Student: The target is an HK97 gp10 family phage protein from Micrococcales: MFDMSEVNELAQDLVKSEAKVRDEGKRIVKRGAMNVKRTARQMILASAGSRHPKWYPSSIDFDLDDDGLVAEVGPRLGKKQAFLGKILEYGTATNPPHPHMNPAADEEEPRMQEAVANMVKRALS

The starting nanobody, numbered sequentially, is: QVQLVESGGGLVQAGGSLRLSCAASGSIFSNGIAGWYRQAPGKQRELVAAILSTGYSFYADSVKGRFTISRDNAKNTVYLQMNSLKPGDTAVYYCNLDKPGYDPDSDYWGQGTQVTVSS

The predicted pose of the binder on its target:
């Protein structure tokens, strides 16, 4: 089952109907991904303080799929210290957690949903 | 238009407590991140604490365990409870609302309130 989120479903339905709605949907997805990236970086820089790995925050980035309608946000493989992402997010037996990716995604979800809803309202008017 | 007004600053002895308030003229929780920053003379402004619209809060390492951020939706107000104050906490404290948007971004700042911690 691939229909996993209300936001993705709405955007895909609208893209099938109009090219300018498709372009706006791509911009919403990209902006949402950028916002999650920014919030997650801010959180890990504050939460871990001087104990955070020096290069890890800059490894947080996003990728868009071929259509630009789905984004993944997180530490990118190949960036310095990116492999530490799960350790920092969830902690270990000897290291406390520093949640940043999950709370950043949760914060952005309602803003992205509102942006999609506003796009739909403009398209139907 | 959001206006942010800080209050609660002042002079306090080391080890003491203060509670800062930030009242917003609009909805501070309209999918935005509320935060407190501080700037000491000759230093850059730094994040102290922030609270997501989801209620999740996070803190600078230097204030963890001593400061608590909270919000009251009914009053459109964000608070910073500052306990166990140290002279190094002396700064102007600024309230911030950061609402990254899909329309124009909205990044609002208060005028600041002075906190002075004497030894």
């Amino acid at each position: 089952m691939f229909d996993m989120s209300e936001v993705n479903e709405l955007a895909q339905d609208l893209v099938k109907s109009e090219a300018k709605v498709r372009d706006e949907g791509k911009r919403i997805v990209k902006r949402g991904a950028m916002n999650v990236k920014r919030t997650a970086r801010q959180m890990i820089l504050a939460s871990a303080g001087s104990r955070h790995p020096k290069w890890y925050p800059s490894s947080i980035d996003f990728d868009l799929d071929d259509d630009g309608l789905v984004a993944e946000v997180g530490p990118r493989l190949g960036k310095k210290q990116a492999f530490l992402g799960k350790i920092l997010e969830y902690g270990t037996a000897t290291n406390p957690p520093h949640p940043h990716m999950n709370p950043a995604a949760d914060e952005e979800e309602p803003r992205m949903q509102e942006a999609v809803a506003n796009m739909v309202k403009r398209a139907l008017s | 238009q959001v206006q942010l007004v800080e209050s609660g600053g002042g002079l306090v002895q080391a080890g003491g407590s203060l509670r800062l308030s930030c009242a917003a003229s609009g909805s501070i929780f309209s999918n935005g991140i509320a935060g407190w920053y501080r700037q000491a003379p000759g230093k850059q402004r730094e994040l102290v604490a922030a609270i997501l619209s989801t209620g999740y809060s996070f803190y600078a390492d230097s204030v963890k365990g001593r400061f608590t951020i909270s919000r009251d939706n009914a009053k459109n107000t964000v608070y910073l409870q500052m306990n166990s104050l140290k002279p190094g906490d002396t700064a102007v404290y600024y309230c911030n609302l950061d609402k990254p948007g899909y329309d124009p971004d909205s990044d609002y700042w208060g005028q600041g309130t002075q906190v002075t911690v004497s030894s």

Tutor: All structures and outcomes here are computed predictions, with no binding measurements behind them.

Student: What does P100K do in the binder's CDR3? The proline rests against target N35, R38 and R111.

Tutor: The predicted effect is positive, so we keep it. K100 packs against target N35 and T39, and its backbone hydrogen-bonds to N35 and R111. Releasing proline's constraint may let the loop make those bonds, outweighing the like charge near target R38.

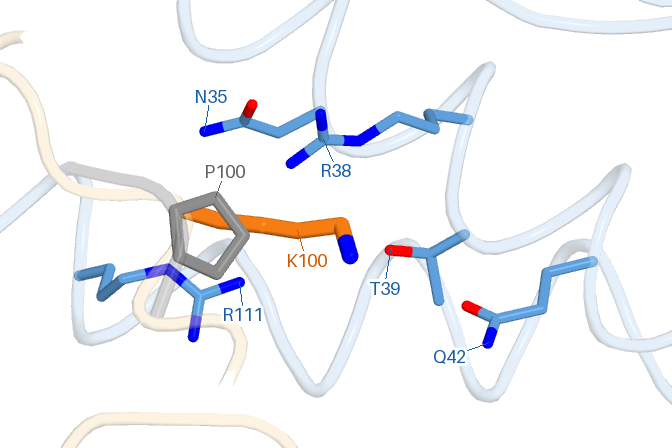
P100K with target N35, R38, T39, Q42 and R111; close-ups show the old side chain in gray, the new in orange and target residues in blue. Here and below, any dashes link polar atoms that lie close in one sampled model; a bond that most other predictions lack is treated as absent in the text.

Student: And Y102Q, also in CDR3? The tyrosine contacts target I28, R31, G32, R111, M112 and A115, and hydrogen-bonds to E108.

Tutor: This mutant is predicted to bind worse. Q102 only grazes target R31, probably because glutamine lacks a broad ring to cover that helical surface.

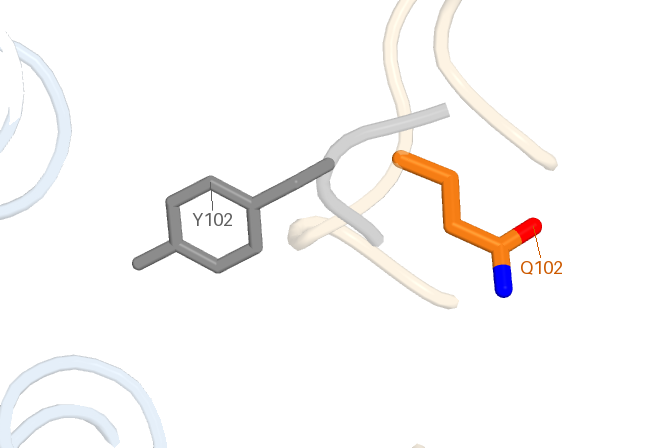
Y102Q, with the old binder overlaid on the new pose and no target residue near enough to draw.

Student: In CDR2, Y56 lies against target M43 and P103. What about Y56R?

Tutor: It is a far poorer predicted binder. R56 still reaches target P103 but loses M43, suggesting that this nonpolar patch suits a ring better than a charged chain.

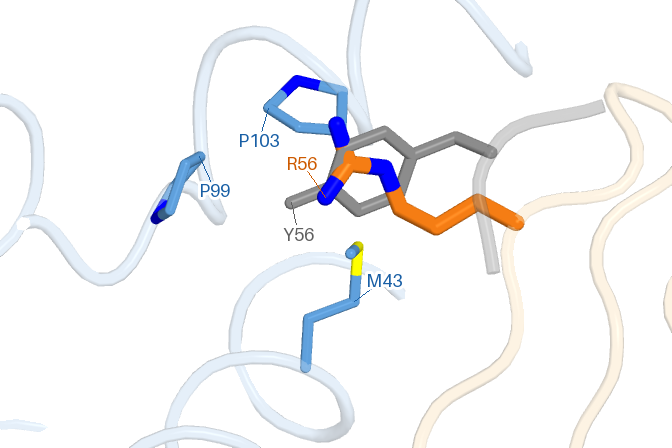
Y56R with target M43, P99 and P103.

Student: G101 in CDR3 hydrogen-bonds to target R31 through its backbone. How does G101W fare?

Tutor: The predicted effect is strongly negative, and no reliable pose emerges. Tryptophan may crowd the loop or disfavor a bend that glycine allows.

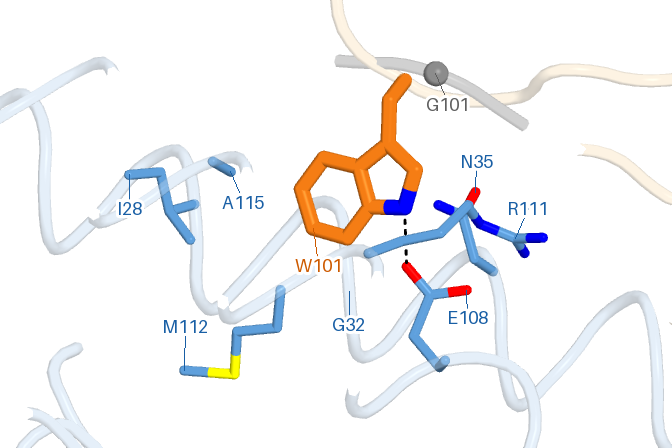
G101W with target residues including G32, N35, E108 and R111.

Student: What of T54K+Y102T? T54 in CDR2 touches target D106, and Y102 covers the patch around I28 and M112.

Tutor: The pair is predicted to bind far worse, with its placement uncertain. Losing the ring is a plausible cause, but the lysine's share is unknown.

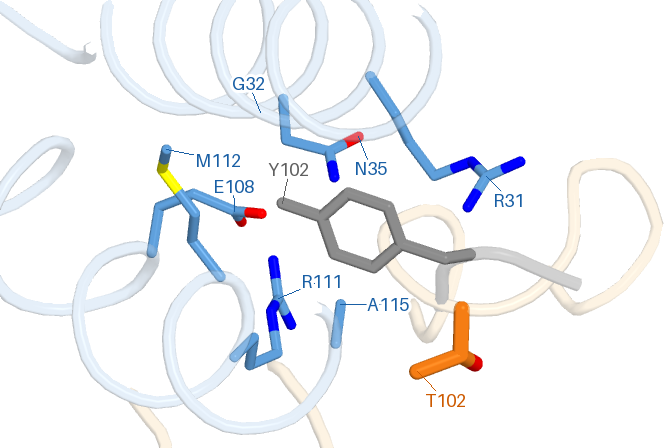
Y102T with target residues including R31, G32, E108 and M112.

Student: Would G101M differ, at the glycine that bonds to target R31?

Tutor: It too is a much poorer predicted binder, without a dependable pose. Flexible methionine fares like rigid tryptophan, hinting that the position needs glycine's smallness or backbone freedom.

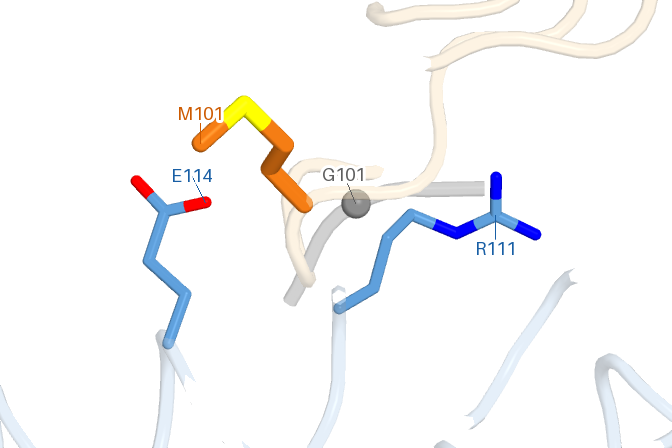
G101M with target R111 and E114.

Student: How about F58I+K100H? F58 in CDR2 packs against target Q42, M43 and A46, while K100 bonds to N35 and R111.

Tutor: The predicted effect is heavily negative. No trustworthy pose shows why, and with separate contact patches changed together, neither replacement can be singled out.

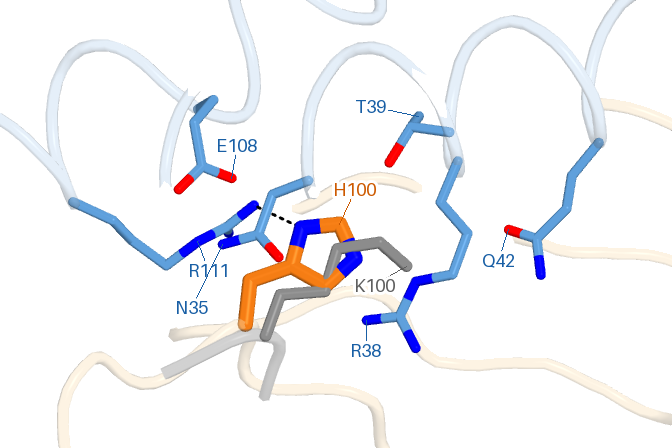
K100H with target residues including N35, R38, T39 and R111.

Student: And S53P+K100P? S53 in CDR2 hydrogen-bonds to target E107 by backbone and side chain, and K100 holds N35 and R111.

Tutor: This mutant is predicted to bind much worse and has no convincing pose. It undoes the earlier gain at 100, and proline at 53 offers neither a hydroxyl nor a backbone NH, so both may contribute.

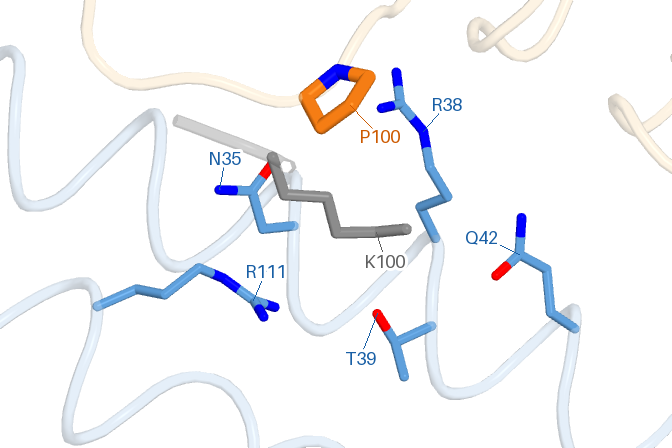
K100P with target N35, R38, T39, Q42 and R111.

Student: What happens with N31S+Y102M? The binder's N31, in CDR1, makes a backbone hydrogen bond to target R111, and Y102 bonds to E108 while covering its patch.

Tutor: The result is a poorer predicted binder. S31 has no lasting contact, and M102 shifts onto target R31, M34 and R38. Binder D103 gains a salt bridge to target R31, but this apparently cannot offset the combined losses.

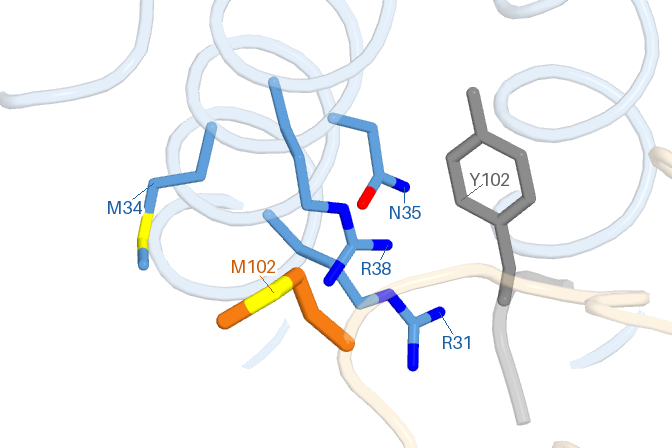
Y102M with target R31, M34, N35 and R38, the old binder overlaid on the new pose.

Student: And S53T+P104G? S53 bonds to target E107, while P104 in CDR3 has no stable contact.

Tutor: The pair is predicted to bind better and joins K100 in the best design so far. T53 keeps the hydrogen bonds and adds packing against target E107. G104 makes no steady contact, but binder D105 now forms salt bridges with target R31 and R38, perhaps because the loop is freer. Either replacement could be responsible.

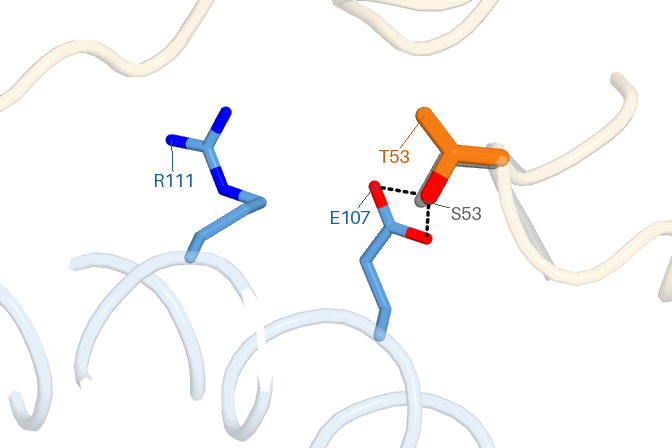
S53T with target E107 and R111.

Student: What about I33R+T53Y? I33 in CDR1 only brushes target T39 and E107, and T53 hydrogen-bonds to E107.

Tutor: The predicted effect is negative, although R33 hydrogen-bonds to target T39 and Q42 and forms a salt bridge with E107. Y53 packs against target E107 and P110 but loses the side-chain hydrogen bond, and binder D105 loses its bridge to target R38. Those losses may outweigh the new bonds.

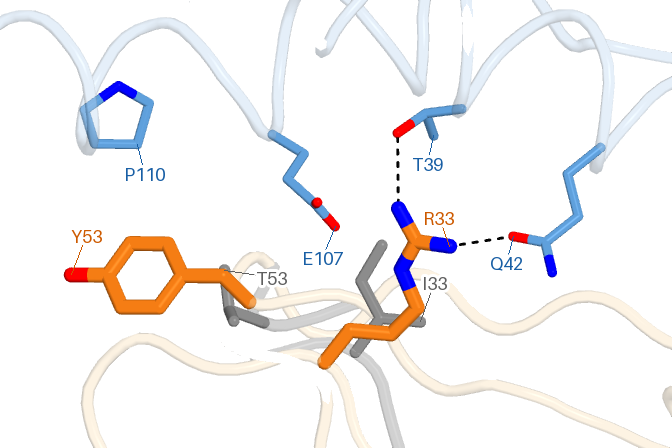
I33R+T53Y with target T39, Q42, E107 and P110.

Student: K100 now packs against target N35 and R38, with backbone bonds to N35 and R111. What does K100L do?

Tutor: Predicted binding is about the same, so lysine stays. L100 keeps the backbone bond to target N35 and packs against N35 and R111, while binder D98 takes over from D105 in pairing with target R38. Lysine's charge therefore seems dispensable.

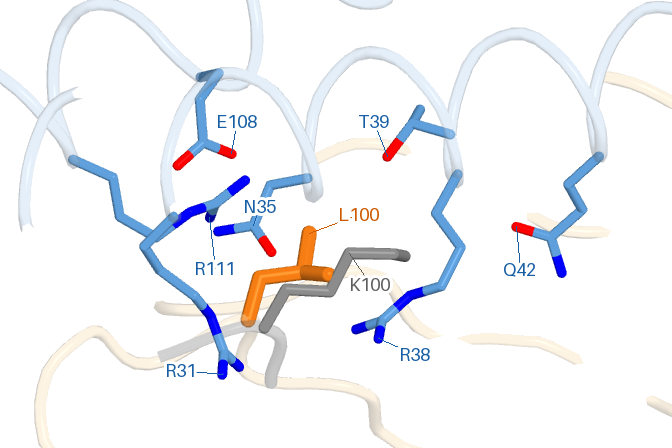
K100L with target residues including N35, R38, T39 and R111.

Student: How does Y102Q fare in this background, where the tyrosine still bonds to target E108 and spans I28 to A115?

Tutor: Again it is predicted to bind worse. Q102 hydrogen-bonds to the backbone of target I28 and touches R31 and A115, but gives up G32, E108, R111 and M112. Reduced coverage is the likely cost.

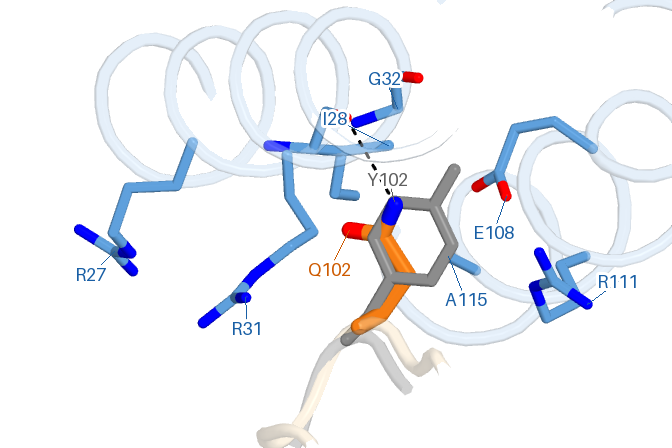
Y102Q with target residues including I28, R31, E108 and A115.

Student: And T53N+Y102E, changing the residues that hydrogen-bond to target E107 and E108?

Tutor: That makes a far poorer predicted binder, with no reliable pose. Glutamate removes the ring and could repel target E108, though the asparagine may also matter.

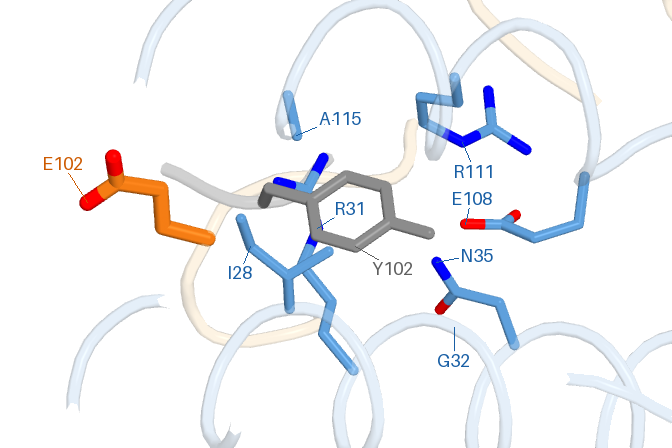
Y102E with target residues including I28, R31, E108 and R111.

Student: What about G32F+K99R, in CDR1 and CDR3? Neither old residue has a steady target contact.

Tutor: The predicted effect is positive, and both are carried forward. F32 has no steady contact either, R99 sits near the like-charged target R111, and binder I33 regains packing against target E107. These contacts do little to explain the gain; a change in loop shape is possible.

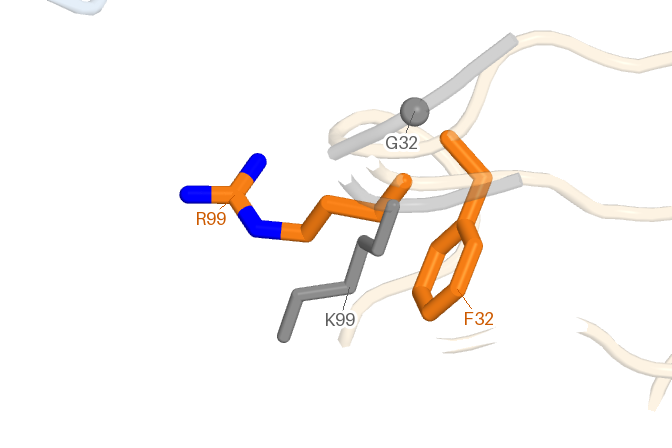
G32F+K99R, with no target residue near enough to draw.

Student: And F32G+K100P? F32 makes no lasting contact, while K100 has its backbone bonds to target N35 and R111.

Tutor: This mutant is predicted to bind worse than the best design so far. G32 has no steady contact, and P100 packs against target N35 and R111 without those bonds. Backbone bonds from binder T54 to target E107 and binder Y102 to target R27 also vanish. That fits proline restricting the loop, although F32G may contribute.

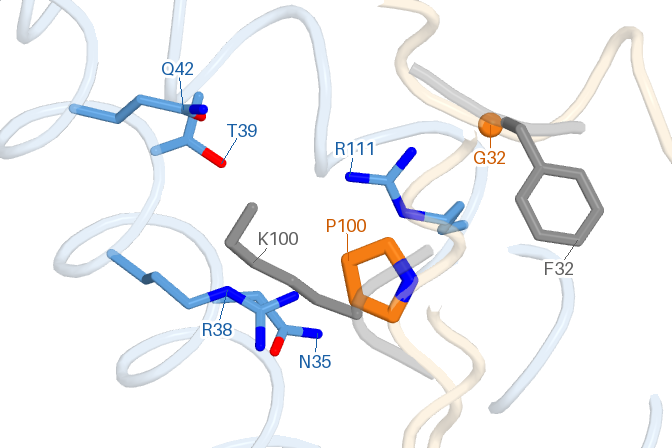
F32G+K100P with target N35, R38, T39, Q42 and R111.

Student: Which design is best overall?

Tutor: The one carrying G32F+S53T+K99R+P100K+P104G. It is predicted to bind far better than the start, with moderate confidence in the modelled interface: QVQLVESGGGLVQAGGSLRLSCAASGSIFSNFIAGWYRQAPGKQRELVAAILTTGYSFYADSVKGRFTISRDNAKNTVYLQMNSLKPGDTAVYYCNLDRKGYDGDSDYWGQGTQVTVSS

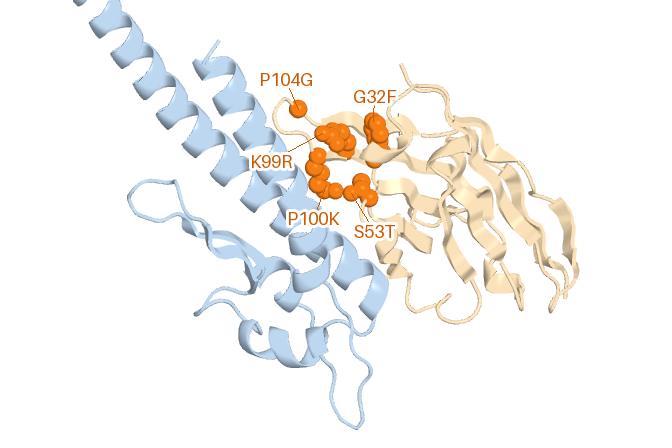
The final complex, with the target pale blue, the binder pale orange and side chains that differ from the start as orange spheres.

Student: So what does this target want from a binder?

Tutor: The predictions favor aromatic cover on its helices: binder Y102 across target I28, G32, M112 and A115, bonding to E108, and binder Y56 against target M43 and P103. Binder F58 covers the neighboring patch, though it is never changed alone.

They also favor a small hydroxyl side chain at binder position 53 for target E107, glycine at 101, and lysine or leucine at 100, with a backbone bond to target N35. In the final model, binder D103 and D105 pair with target R27, R31 and R38, and framework Y37, D61 and K64 add polar contacts, though none of these is varied.

The predictions argue against losing the tyrosines at 56 and 102, adding bulk at 101 or restoring proline at 100, and against assuming that extra hydrogen bonds or salt bridges make a better design.